A nanobody against a HicB-like antitoxin domain protein

A lone histidine sits on a helix beside loops rich in proline and acidic residues. This site belongs to the target, a HicB-like antitoxin domain-containing protein from Bacillota, and the binder is a nanobody (VHH). All structures here, and all gains or losses in binding, are computed rather than measured.

Target sequence: MKETYIYPAIFDYASDGISVSFPDLPGCFTCGDNEEEAVRNAKEAMALHISGMEDDGDVIPEPTPISKIKVEDNQIVVPIEVWMPYYRSGIKTVYVKKTLTIPSWLNSVAERSKINFSQVLQEALKEKLGIREYKQ

Starting nanobody: EVQLVESGGGLVQPGGSLRLSCTTSTSSFRNSYMGWYRQAPGKQRELVASINTVDYTRYADSMKGRFTISRDNARNTVFLEMNNLTTEDTAVYYCNALLARRGGGPVSYWGQGTQVTVSS

Numbering is sequential along each chain and follows no antibody scheme. Substitutions are always in the binder, and each variant is built on and compared with the template, the best design so far.

Note on Y56R+R58D+L98M+R101E: predicted binding goes down. The variant rearranges charge in CDR2, while CDR3 receives a charge reversal and a more flexible hydrophobic side chain. Neither it nor the starting nanobody is placed reliably on the target, so contacts cannot explain the drop.

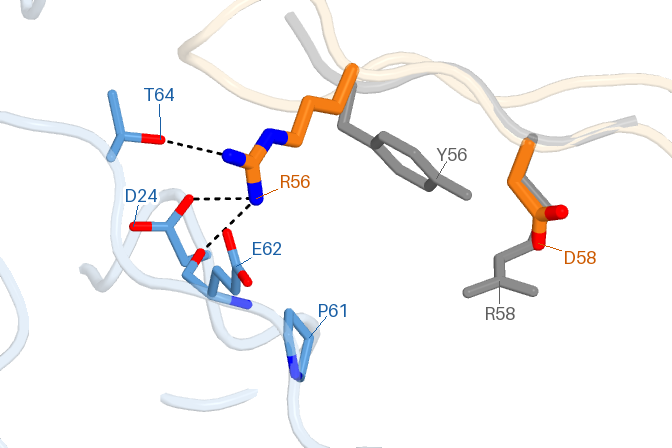
Y56R+R58D near target Asp24, Pro61, Glu62 and Thr64, with the old binder laid onto the new pose, old side chains gray, new ones orange and target residues blue. Throughout, dashed lines are the polar contacts of just the one model drawn; a bond that most other predictions lack is treated as absent in the text.

The N52R+R58D+L98I+G105Y variant is predicted to bind the target worse. CDR2 again changes its charges, and CDR3 takes a beta-branched isoleucine and trades a glycine for a bulky ring. There is still no dependable pose to interpret, and the starting nanobody remains the template.

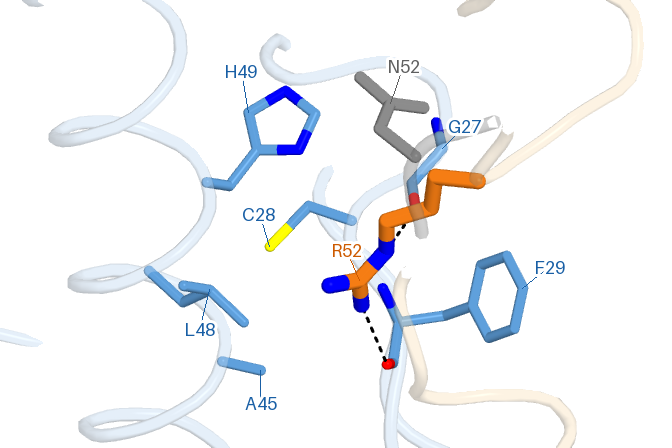
N52R near target Gly27, Phe29 and His49, with the old binder laid onto the new pose.

With P106Y, the binder's modelled hold on the target tightens greatly. A well-defined pose appears, in which Tyr106 of CDR3 lies against the target's helical His49 and Met53, and both touches and hydrogen-bonds to its Asp58. Tyrosine probably suits this spot because its ring covers the helix side chains while its hydroxyl reaches the carboxylate, which proline cannot do. This variant becomes the template.

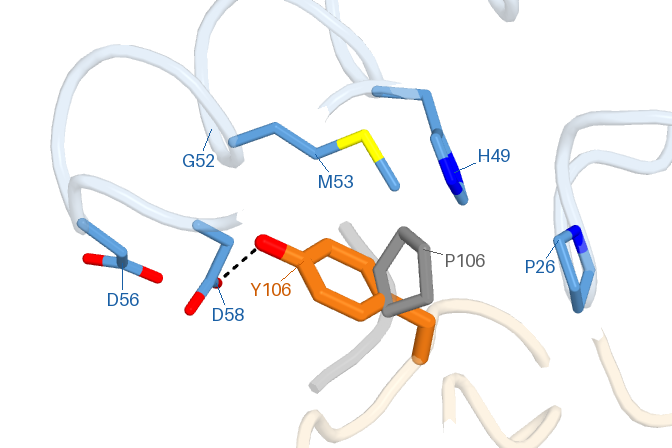
P106Y with target His49, Met53, Asp56 and Asp58.

Note on G104L+S108D: predicted binding falls sharply. In the template, these CDR3 positions only graze target Gly27 and Asp58 respectively, yet the variant has no reliable placement. Leucine may restrict a turn that needs glycine, or the new aspartate may repel target Asp58, but the two effects cannot be separated.

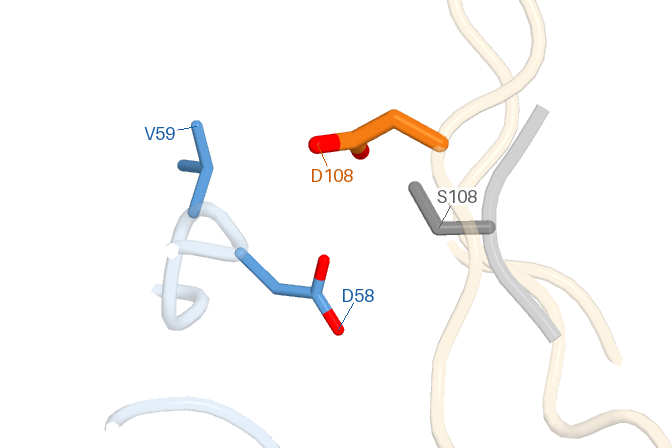
S108D with target Asp58 and Val59.

The N52Q+N96D+G105Q+Y106L variant is expected to bind far worse, and its pose is uncertain. In the template, binder Asn52 hydrogen-bonds to target Asp24 and Thr64, binder Gly105 pairs backbones with target Gly27, and binder Asn96 brushes target Val59. Leucine at 106 also lacks tyrosine's ring and hydroxyl. Several interactions are put at risk together, so no single substitution takes the blame.

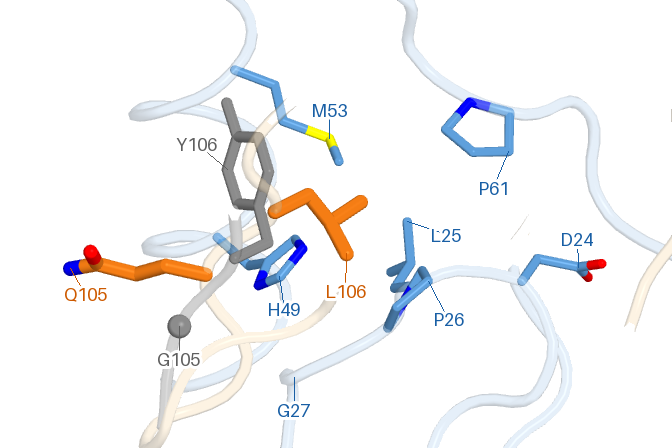
Y106L+G105Q near target Gly27, His49 and Met53, with the variant laid onto the earlier pose.

With N31S+L98Q, the computed hold tightens. Position 31 in CDR1 skims target Pro26 both before and after. In CDR3, Leu98 rests on target Pro26 and Pro61, whereas Gln98 keeps the Pro61 contact and hydrogen-bonds to the backbone of target Val59. An amide that satisfies an exposed backbone group is a plausible source of the gain, though it is not tested alone. Both substitutions enter the template.

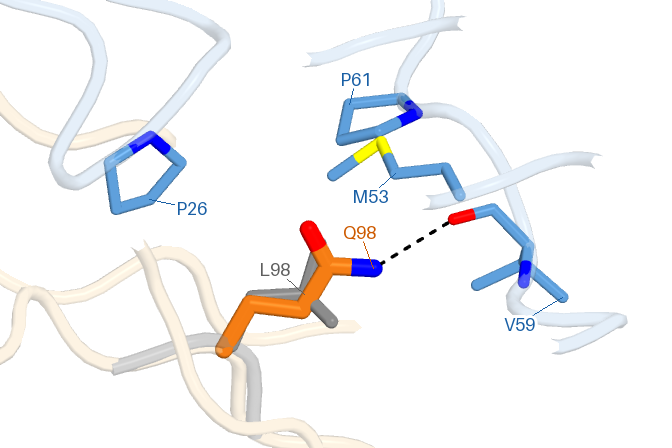
L98Q with target Pro26, Met53, Val59 and Pro61.

Note on Y33L+G103R: predicted binding stays about level. Leu33 in CDR1 keeps tyrosine's contacts with target Pro26 and Pro61 and adds Asp24, while Arg103 in CDR3 finds no lasting partner, like the glycine before it. Binder Ala100 also settles against target Phe29. The extra contacts bring no clear benefit, and the template is unchanged.

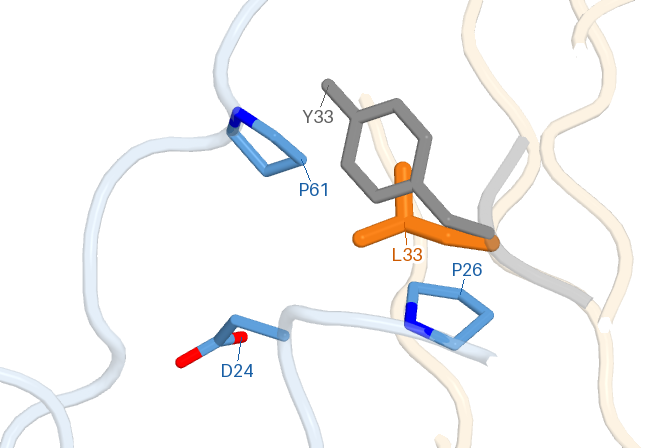
Y33L with target Asp24, Pro26 and Pro61.

The L99N variant is predicted to bind worse. Either side chain at this CDR3 position makes only glancing contact with target Pro26, so the interface does not explain the loss. A hydrophobic residue here may help support the loop's own shape.

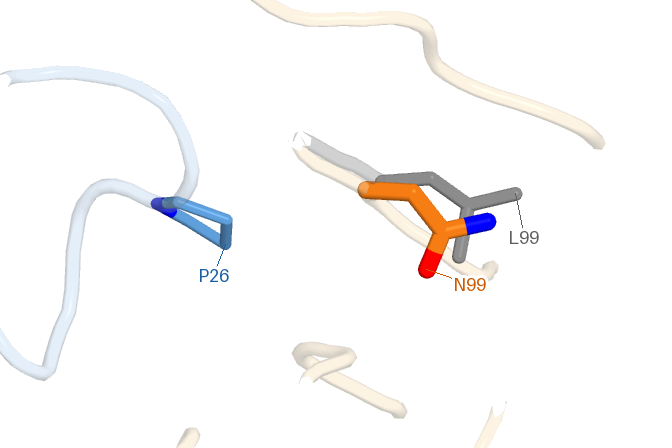
L99N with target Pro26.

With Y33L+M34V+L99I+G103R, the modelled hold tightens. Binder Leu33 again adds target Asp24 to the two prolines, and binder Ala100 now lies against target Pro26. Ile99 gives up leucine's faint touch on that proline, and positions 34 and 103 remain without steady target contact. Since Y33L+G103R is about neutral, M34V, L99I or both probably matter, perhaps by adjusting how the loops sit. All four substitutions are carried forward.

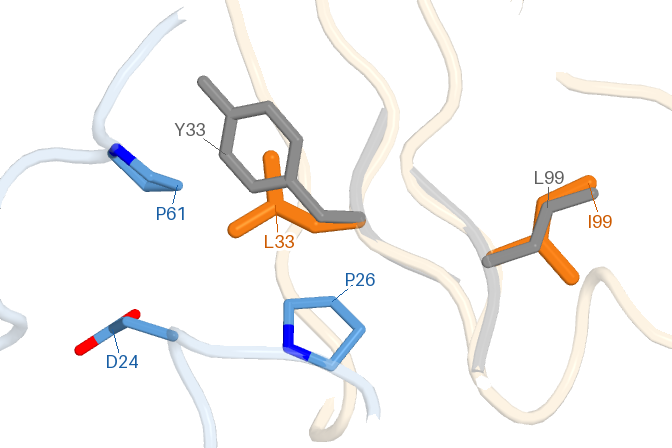
Y33L+L99I with target Asp24, Pro26 and Pro61.

Note on N52W+T53L+Y56M+Y106H: predicted binding drops steeply, and no trustworthy pose remains. In the template's CDR2, Asn52 bonds to target Asp24 and Thr64, Thr53 bonds to the backbone of target Pro23, and Tyr56 covers target Thr64, Pro65 and Lys68. Larger, greasier residues at 52 and 53 probably disrupt this polar network, but the simultaneous loss of binder Tyr56 and Tyr106 may also contribute.

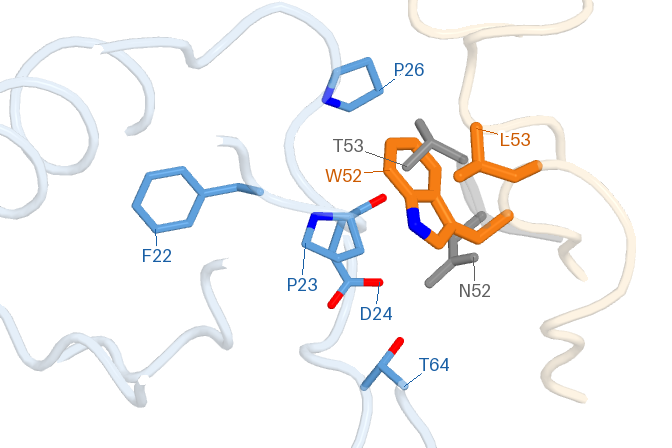
N52W+T53L near target Pro23, Asp24 and Thr64, with the variant laid onto the earlier pose.

The T53M+R58Y+A100T+G105H variant is computed to bind far worse. Binder Met53 keeps the backbone pairing with target Pro23 but loses threonine's additional hydrogen bond. Binder Tyr58 still meets target Glu62, without arginine's bond to the target Pro63 backbone. In CDR3, Thr100 moves from target Pro26 to Gly27 and Phe29 and bonds to the Gly27 backbone, whose backbone partner shifts from binder position 105 to Gly104. Binder Gln98 also stops packing against target Pro61. The new contacts apparently fail to repay those lost.

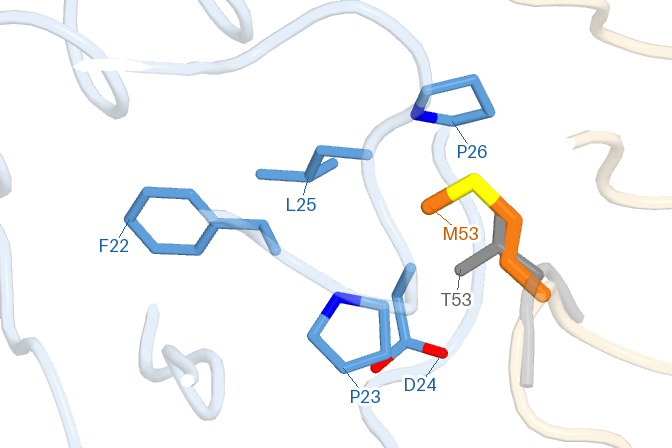
T53M with target Phe22, Pro23, Asp24 and Pro26.

With S108R, the predicted hold loosens. Serine at this CDR3 position hardly reaches target Asp58, whereas arginine presses against it and forms a salt bridge, so the contacts alone do not account for the result. The cost of desolvating and ordering a long charged side chain may exceed what the bridge returns.

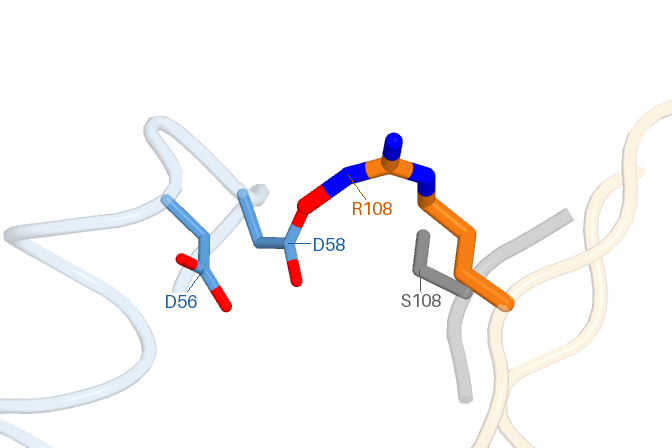
S108R with target Asp56 and Asp58.

Note on Y106P: predicted binding goes down by a wide margin. Restoring proline removes the packing on target His49 and Met53 and leaves only a faint touch on Asp58, with no hydrogen bond. Binder Ala100 also leaves target Pro26, and binder Gly105 loses its bond to target Gly27. Tyr106 thus seems both to anchor CDR3 and to position its neighbours.

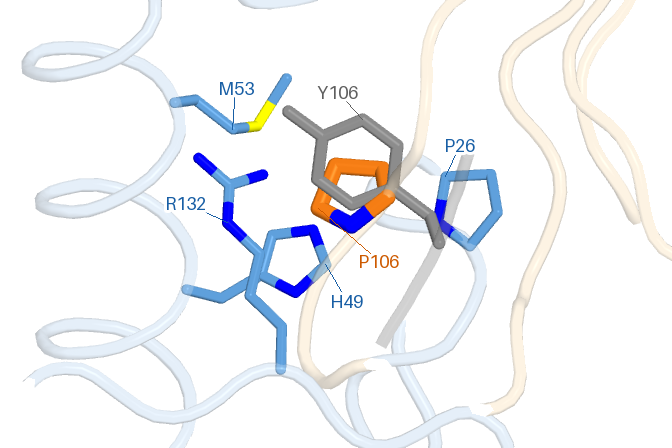
Y106P near target Pro26, His49 and Met53, with the old binder laid onto the new pose.

The L33M+N52R+R58K+G104R variant is expected to bind much worse, and it cannot be placed with confidence. It alters the template's Leu33 packing, the hydrogen-bonding side chains of Asn52 and Arg58, and a glycine that skims target Gly27 and Phe29. The cause is not isolated, but added positive charge is evidently not enough at this acidic site.

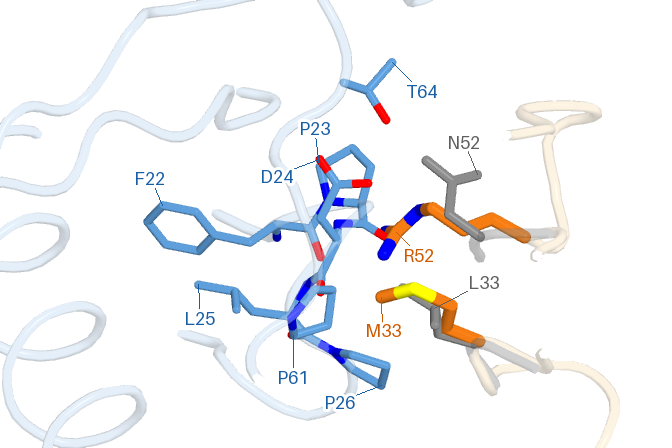
N52R+L33M near target Asp24, Pro26, Pro61 and Thr64, with the variant laid onto the earlier pose.

With L33Y, the modelled hold is essentially unchanged. Tyrosine gives up leucine's contact with target Asp24 but still covers Pro26 and Pro61, which suggests that either side chain supplies enough nonpolar surface for the prolines. The template keeps Leu33.

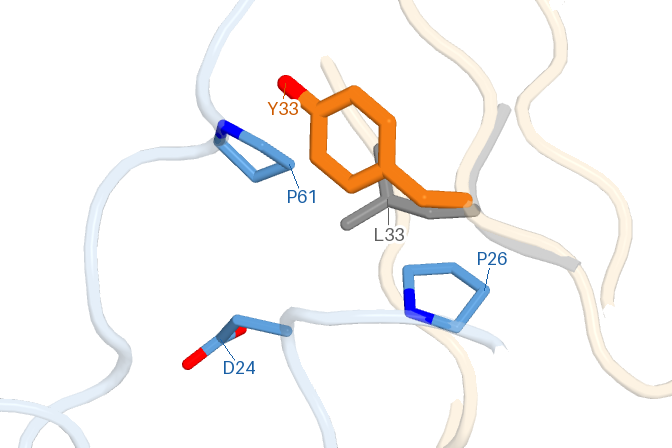
L33Y with target Asp24, Pro26 and Pro61.

The best design overall is N31S+Y33L+M34V+L98Q+L99I+G103R+P106Y. It has a confidently modelled interface and is predicted to bind far better than the starting nanobody.

Final sequence: EVQLVESGGGLVQPGGSLRLSCTTSTSSFRSSLVGWYRQAPGKQRELVASINTVDYTRYADSMKGRFTISRDNARNTVFLEMNNLTTEDTAVYYCNAQIARRRGGYVSYWGQGTQVTVSS

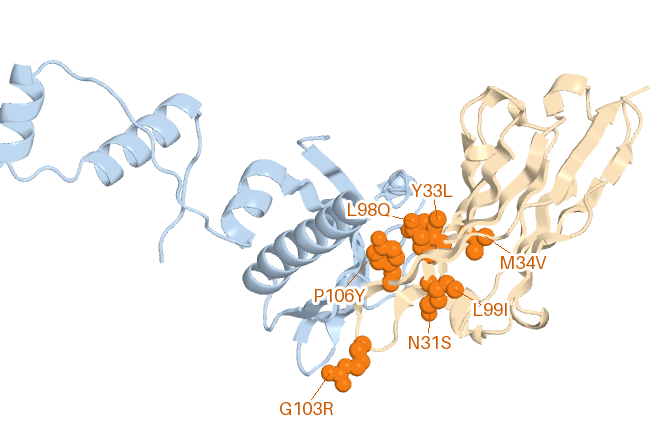
The whole final complex, with the target pale blue, the binder pale orange and side chains that differ from the start as orange spheres.

Against this target, the predictions most clearly favor tyrosine at binder position 106, packing against target His49 and Met53 and hydrogen-bonding to Asp58. The favored CDR3 also has Gly105 paired with the target Gly27 backbone, a small Ala100 on target Pro26, Gln98 bonded to the target Val59 backbone, and a hydrophobic residue at 99. In CDR1, leucine or tyrosine at 33 covers target Pro26 and Pro61, while the binder's framework Tyr37 and Trp110 rest on target Val59.

In CDR2, the predictions favor keeping compact polar Asn52 and Thr53 for hydrogen bonds to target Pro23, Asp24 and Thor64, with binder Val54 on Pro23 and binder Tyr56 and Arg58 along the target stretch from Glu62 to Lys68. Support for these comes from the modelled contacts and from combined substitutions only. The predictions disfavor proline at 106, asparagine at 99 and arginine at 108 and, less certainly, larger side chains at 52, 53, 104 and 105.